A minibinder against a Mesorhizobium GGDEF domain

The surface covered by the binder was a stretch of β-sheet and its flanking helices on a GGDEF domain-containing protein from an unclassified Mesorhizobium. It offered nonpolar side chains, a strand with accessible backbone, and a rim of polar and charged residues. All structures and effects described here were predicted by modelling, and none was tested in the laboratory.

Target sequence: MRAMEELVDQARKEGIGHQFMFIDLDHFKLVNDTGGHAAGDALLKRVAEAVHGVLGPQDMVARLGGDEFAVILKSGSAAGARIAARSIIDAIQGLDFTWEGRPHSIGASIGLAPINADCGAVDEIIARADAACYVAKAAGRGCVSMAPETDAKDDRVEIETPTPLAAAS

Starting binder sequence: EEDIRLSPENRRKFRFFLRYFRRRYFEVVAEVEDEDPETGRVFIRIIARDESGRPYPFFIIVRR

Co-folded model of the target and the binder:
């Protein structure tokens, strides 16, 4: 809770916001199956280094689990965040990774969600970016999707007669 | 624990990820594993343990 509020407050003061980026590696299991877990672990470190190499000094990369990474990206716009995501995908696809004489390549799918006052909790921001990442995977992998705008039902004004009673009761 | 020195901005982001791990695991320990003097890049090892004590390794990469 408070960590997100601090990022939102910082964005207000500086006029530049933050984006949460969820990264999922495409077909990572194949690397483990082909080169073993040691190859997979080595590749994960190379991926994290490649991702961080694309980013600026105020961006942060975390590995969240198996083949999942997150970035807190300082960006003034959704368009800028999308460009950064494309650069990360390209950097991962372009990795020259060899393990015990065998080359391995890997792709990535990315979901983005803004960190702003409309988001309730850290877990909600992560869930929105994760859902966007799933959309990228469904669209063919190797791409980036933006989280849909937080569409509170309140933006849609529908007047319904309440069912009495839920009528029940 | 407070030995991890980060700029104020990067400390905010570090706290963001620490909260993520602490909401999911029973115990979370963070320590600097390695630092690249050429880039200023810091590798922070995260050891997260569930209620049974089983460790799960994660990491964070950031510049100081």
């Amino acid at each position: 809770m408070r960590a997100m509020e601090e990022l939102v407050d910082q964005a207000r003061k500086e006029g530049i916001g933050h984006q949460f980026m969820f990264i999922d590696l495409d077909h990572f299991k194949l690397v483990n199956d082909t080169g073993g877990h040691a190859a997979g672990d080595a590749l994960l470190k190379r991926v994290a280094e490649a991702v961080h190499g694309v980013l600026g000094p105020q961006d942060m990369v975390a590995r969240l689990g198996g083949d999942e990474f997150a970035v807190i990206l300082k960006s003034g716009s959704a368009a800028g965040a999308r460009i950064a995501a494309r650069s990360i995908i390209d950097a991962i696809q372009g990795l020259d990774f060899t393990w015990e004489g065998r080359p391995h390549s890997i792709g990535a799918s990315i979901g983005l969600a803004p960190i702003n006052a409309d988001c309730g909790a850290v877990d909600e921001i992560i869930a929105r970016a994760d859902a966007a990442c799933y959309v990228a995977k469904a669209a063919g992998r190797g791409c980036v999707s933006m989280a849909p705008e937080t569409d509170a039902k309140d933006d849609r004004v529908e007047i319904e007669t309440p069912t009495p009673l839920a009528a029940a009761s | 624990e407070e030995d991890i020195r980060l700029s104020p901005e990067n400390r905010r982001k570090f706290r963001f990820f620490l909260r993520y791990f602490r909401r999911r695991y029973f115990e979370v320990v963070a320590e600097v594993e390695d630092e690249d003097p050429e880039t200023g890049r810091v590798f922070i090892r995260i050891i997260a343990r569930d209620e049974s004590g089983r460790p799960y390794p994660f990491f964070i990469i950031v510049r100081r």

The 64-residue binder met this surface mainly through its first helix and third strand. Each step made one change to the working design, the best found up to that point, and was judged against it.

Step 1. Alanine was put in place of the binder's Tyr20, a helix residue that rested against Leu64 and Ile126 of the target. As a result, predicted affinity fell sharply, and the change was dropped. No reliable bound arrangement emerged. A methyl group was probably too short to reach the two aliphatic side chains that the ring had covered.

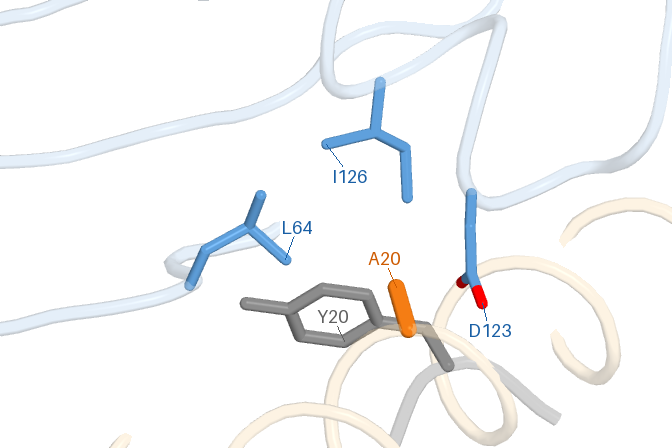
Alanine in place of Tyr20 near target Leu64, Asp123 and Ile126, with the old side chain gray, the new one orange and target residues blue. Only one of the repeated predictions is pictured each time, with dashes for its possible hydrogen bonds; the text counts only contacts that most of the models share.

Step 2. Phenylalanine was tried in place of Ile61, on the binder's third strand, which touched target Ala48 and His52 and formed a backbone hydrogen bond with target Val61. The variant was expected to bind much more weakly than the working design and was set aside. Its position on the target was uncertain. A rigid ring may have crowded the target helix and pushed the paired strands apart.

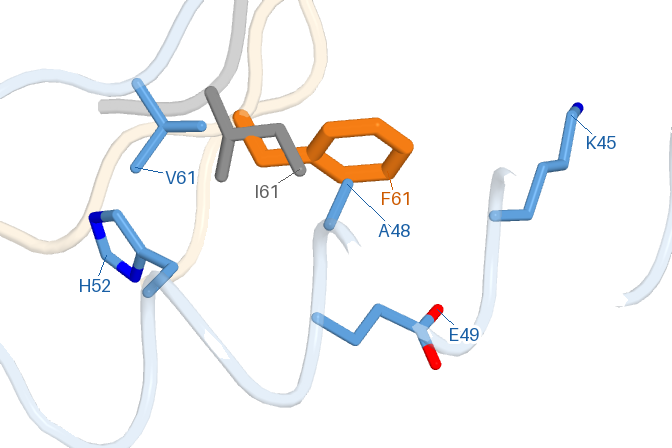
Phenylalanine in place of Ile61, superposed on the earlier pose, near target Ala48, His52 and Val61.

Step 3. Phenylalanine went in place of the binder's Arg63, which lay at the end of the third strand against Pro57 in a target loop. The model flagged this variant as probably looser, and arginine stayed. With no dependable pose to inspect, one could only suppose that a bulky nonpolar ring suited this edge of the interface poorly.

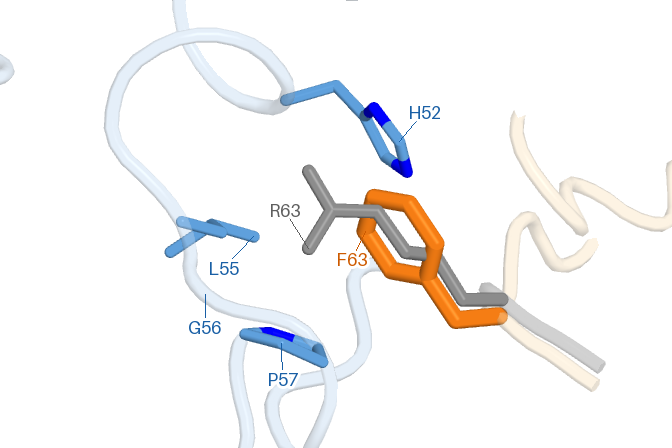
Phenylalanine in place of binder Arg63, beside target His52, Gly56 and Pro57.

Step 4. Histidine was introduced in place of Asn10, a binder helix residue hydrogen-bonded to the backbone of target Pro57. In this variant the predicted interaction was greatly weakened, and the change was discarded. The binding geometry could not be settled. Histidine can also donate a hydrogen bond, but its larger ring perhaps could not do so from the position the amide had occupied.

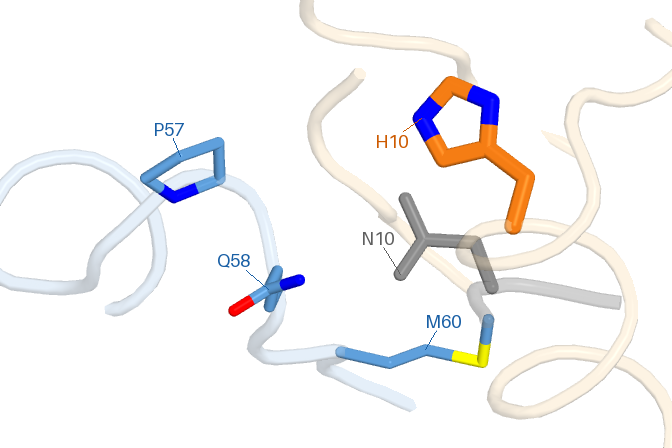
Histidine in place of Asn10, superposed on the earlier pose, near target Pro57, Gln58 and Met60.

Step 5. Valine was put in place of the binder's Phe17, whose ring reached from the helix to target Met60, Ala62, Leu64, Ala70 and Ile72. The change was a large predicted loss for binding and was not kept. The model offered no trustworthy complex. Valine, though hydrophobic, would likely leave much of this broad patch unfilled, and its β-branched shape is less favorable in a helix.

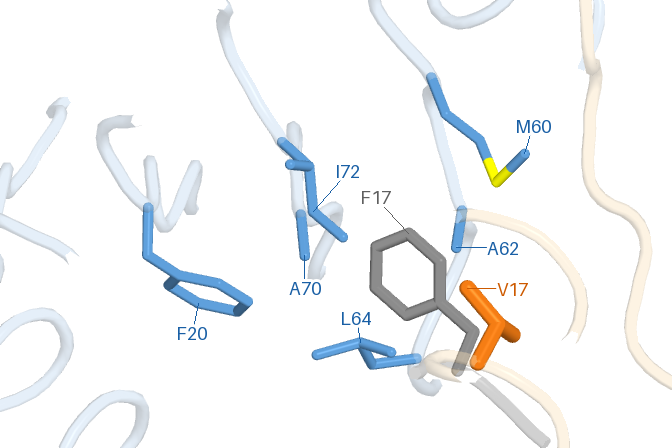
Valine in place of Phe17, superposed on the earlier pose, among target Met60, Ala62, Leu64, Ala70 and Ile72.

Step 6. Proline was tried in place of the binder's Ile60, which sat on target Met60 and Ala62, between two residues that paired with the target's backbone. With this change, binding was predicted to be far poorer, so isoleucine remained. No clear docking position was found. Proline lacks an amide hydrogen and restricts backbone rotation, and it plausibly distorted the strand where regular geometry was needed.

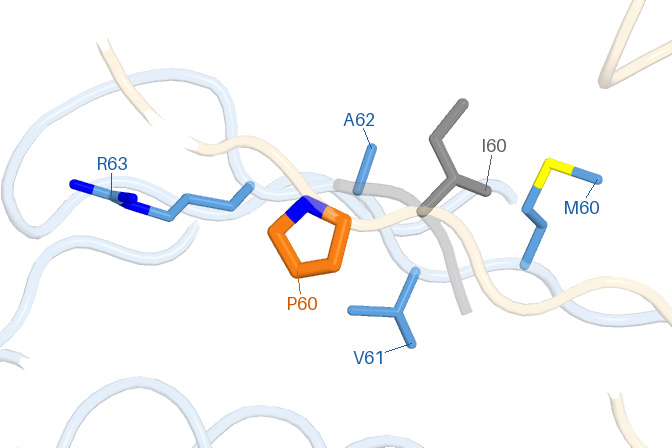
Proline in place of Ile60, superposed on the earlier pose, opposite target Met60, Val61, Ala62 and Arg63.

Step 7. Glutamine went in place of the binder's Tyr20, the residue covering target Leu64 and Ile126. Computed affinity dropped steeply as a result, and the working design was unchanged. The variant could not be placed with confidence. Glutamine has more reach than alanine, but its polar amide was presumably a poor partner for two hydrocarbon side chains.

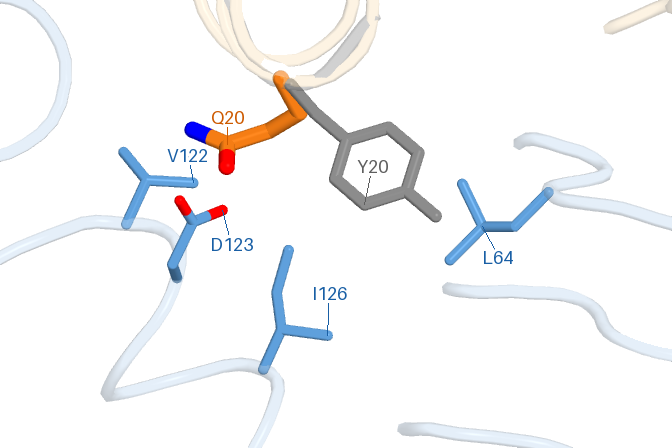
Glutamine in place of Tyr20, superposed on the earlier pose, near target Leu64, Val122, Asp123 and Ile126.

Step 8. Leucine was introduced in place of the binder's Phe59, a strand residue that contacted target Ala48, Arg63 and Phe69 and was hydrogen-bonded, backbone to backbone, with that arginine. The variant was expected to show much weaker binding and was abandoned. Its pose remained unresolved. Since leucine could in principle make the same backbone bond, the loss pointed to the size and flat aromatic face of the ring.

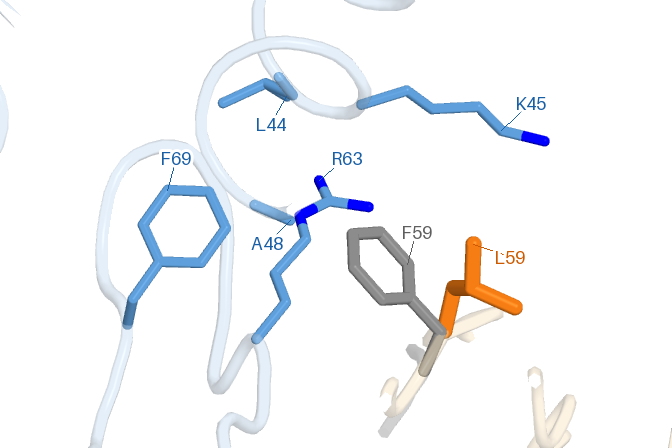
Leucine in place of Phe59, superposed on the earlier pose, near target Ala48, Arg63 and Phe69.

Step 9. Methionine was put in place of the binder's Tyr20, again opposite target Leu64 and Ile126. The prediction marked it as probably indistinguishable from the working design, which kept its tyrosine. Methionine held both contacts and added target Val122. Nearby, binder Phe16 gained target Met4 and Ile115, while binder Phe17 gained target Val71 and lost Leu64. Taken with alanine and glutamine, this suggested that the position needed length and nonpolar surface, though not necessarily a ring.

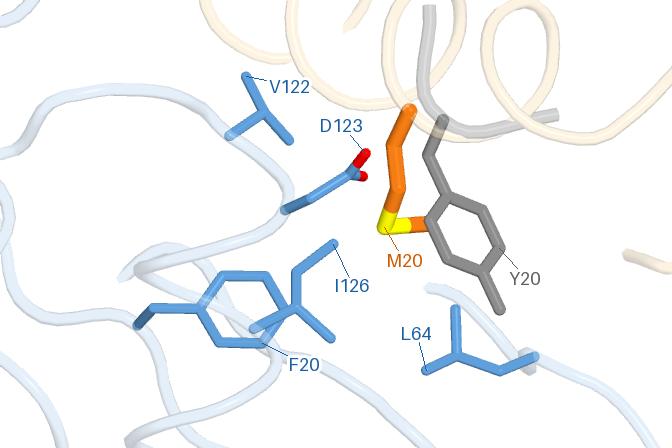
Methionine in place of Tyr20, near target Phe20, Leu64, Val122 and Ile126.

Step 10. Leucine was tried in place of Arg41, on the binder's second strand, which hydrogen-bonded to target His52. In the leucine variant the modelled interaction was weakened, and arginine was retained. No convincing complex was obtained. A leucine side chain cannot form hydrogen bonds, and it probably fitted less well beside a polar stretch of the target helix.

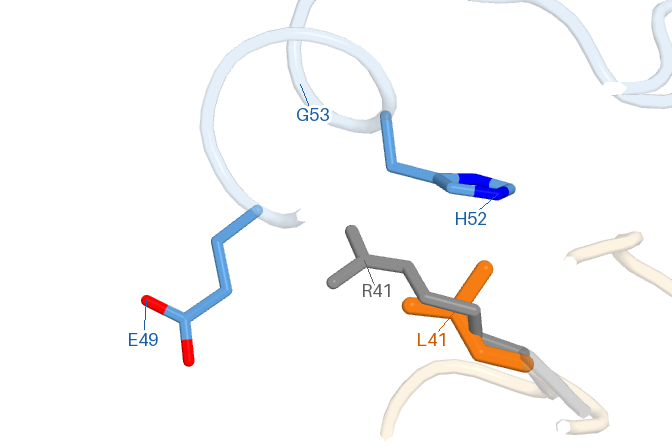
Leucine in place of Arg41, near target Glu49, His52 and Gly53.

Step 11. Tyrosine went in place of Phe16, a binder helix residue lodged among target Leu7, Phe20, Ile72 and Val122. This was a major loss for predicted binding and was not carried forward. The bound orientation was left in doubt. The only addition was a hydroxyl group, which suggests that this hydrophobic pocket lacked either room for it or a partner to replace the water it would shed.

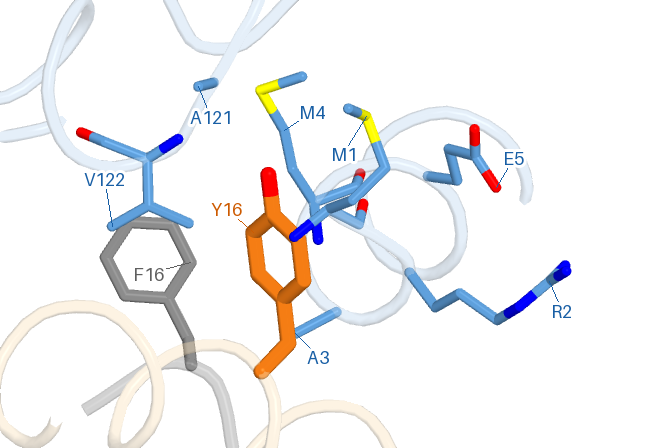
Tyrosine in place of Phe16, superposed on the earlier pose, near target Met1, Ala3, Met4 and Val122.

Step 12. Asparagine was introduced in place of the binder's Arg63, the neighbor of target Pro57. With this change, binding was predicted to be far better, and the variant became the working design. Asparagine kept the Pro57 contact, and binder Phe17 additionally reached target Phe20. Those small differences did not fully explain so large a gain. A compact polar residue may have let the strand end settle more easily than either arginine or phenylalanine.

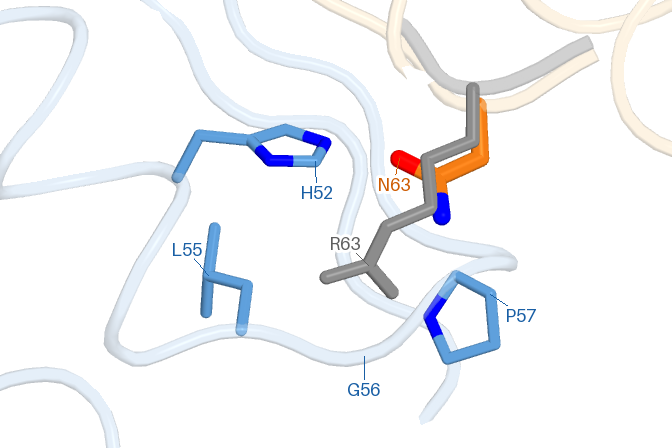
Asparagine in place of binder Arg63, beside target His52, Gly56 and Pro57.

Step 13. Arginine was put in place of Tyr25, a binder loop residue with no lasting contact to the target. As a result, predicted affinity decreased greatly, and the change was dropped. No reliable pose was found, and the known contacts gave no explanation. The tyrosine may have supported the binder's own fold.

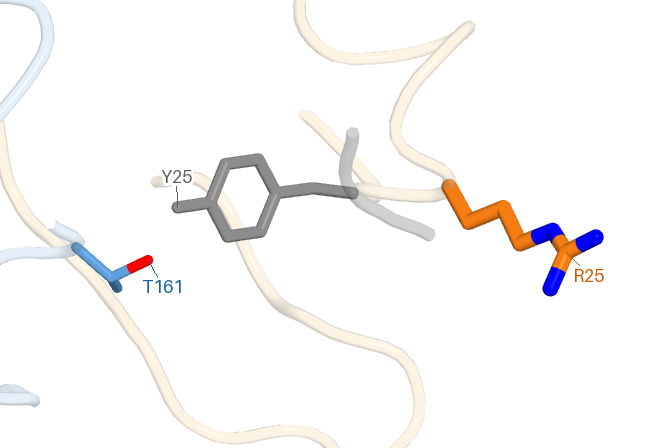
Arginine in place of Tyr25, superposed on the earlier pose, with target Thr161.

Step 14. Glutamate was tried in place of the same binder residue, Tyr25, which had no regular partner on the target. This variant was expected to bind far more weakly than the working design and was discarded. Its placement was likewise uncertain. Because opposite charges fared alike, removal of the ring seemed a likelier cause than repulsion by a particular target residue.

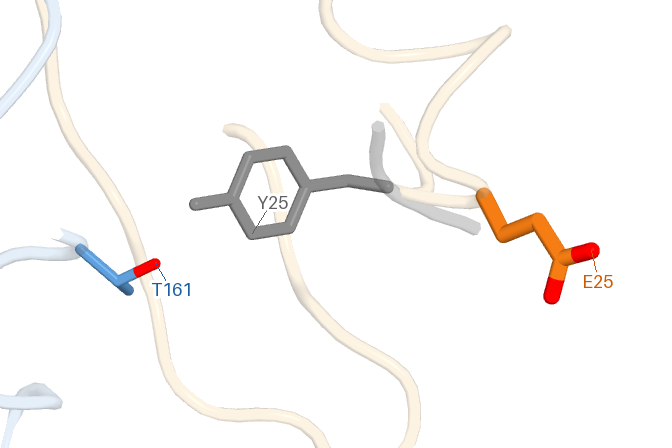
Glutamate in place of Tyr25, superposed on the earlier pose, with target Thr161.

Step 15. Threonine went in place of Val62, on the binder's third strand, which touched target Met60. The model flagged the variant as probably tighter, and it became the working design, carrying Asn63 with it. Threonine still touched Met60, and no new contact accounted for the improvement. It kept the β-branched shape that favors strands, and its hydroxyl perhaps suited a position partly open to water.

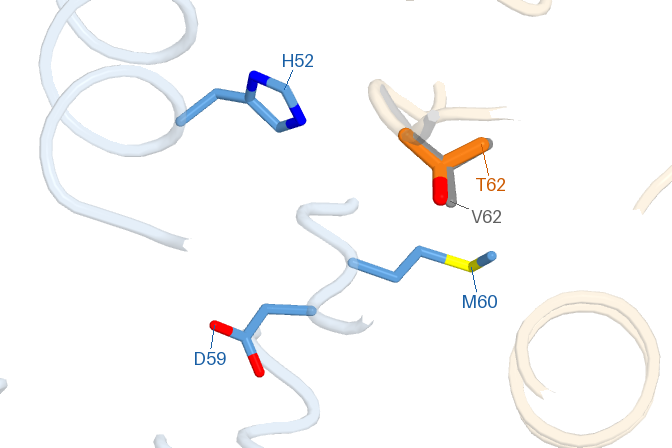
Threonine in place of Val62, near target His52, Asp59 and Met60.

Step 16. Alanine was introduced in place of Arg12, a binder helix residue that in the working design lay against target Glu6 and Gln10. In this variant the predicted interaction was strengthened, and the change was kept. Alanine touched target Glu6 and Leu7. Target Gln10 exchanged its hydrogen bond with binder Glu9 for one with the backbone of binder Pro8, and binder Arg23 came to rest against target Asp123. A small, helix-favoring residue probably allowed the two helices to fit more closely.

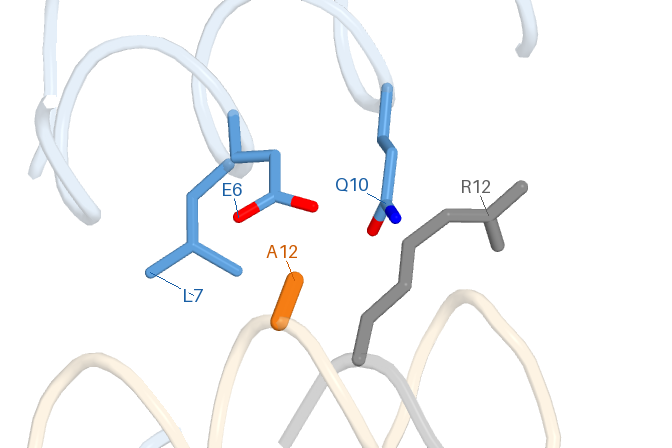
Alanine in place of Arg12, facing target Glu6, Leu7 and Gln10.

The best design overall combined alanine in place of Arg12, threonine in place of Val62 and asparagine in place of Arg63. It was predicted to bind far better than the starting design, with a confidently modelled interface.

Final binder sequence: EEDIRLSPENRAKFRFFLRYFRRRYFEVVAEVEDEDPETGRVFIRIIARDESGRPYPFFIITNR

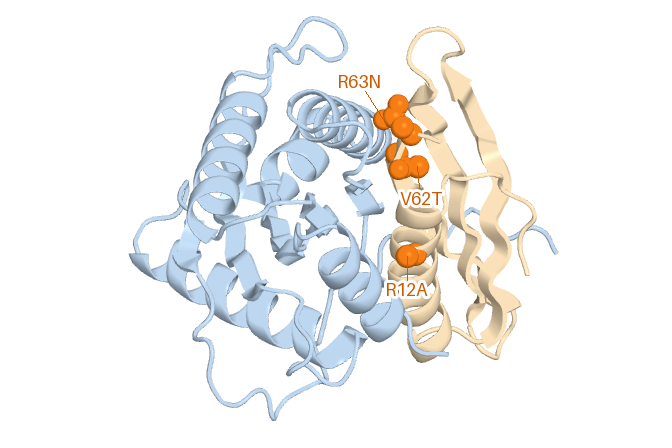
The whole final complex, with the target pale blue, the binder pale orange and the side chains that differ from the start shown as orange spheres.

For this target, the predictions favored a hydrophobic helix face alongside a strand paired with the target's backbone. On the binder's helix, they favored phenylalanine at 16 and 17 over the patch around target Phe20, Met60 and Ile72, and a long, largely nonpolar residue at 20, either tyrosine or methionine. On the strand, they favored Phe59, Ile60 and Ile61, with backbone bonds to target Arg63 and Val61.

At the rim, the models preferred the binder's hydrogen-bonding Asn10 and Arg41, together with compact residues: alanine at 12, threonine at 62 and asparagine at 63, which in the final complex also hydrogen-bonded to target His52. They argued against a hydroxyl on binder ring 16, smaller side chains at 17 and 59, a short or polar one at 20, proline at 60, phenylalanine at 61 or 63, and a charged residue in place of Tyr25, even though that tyrosine made no steady contact with the target.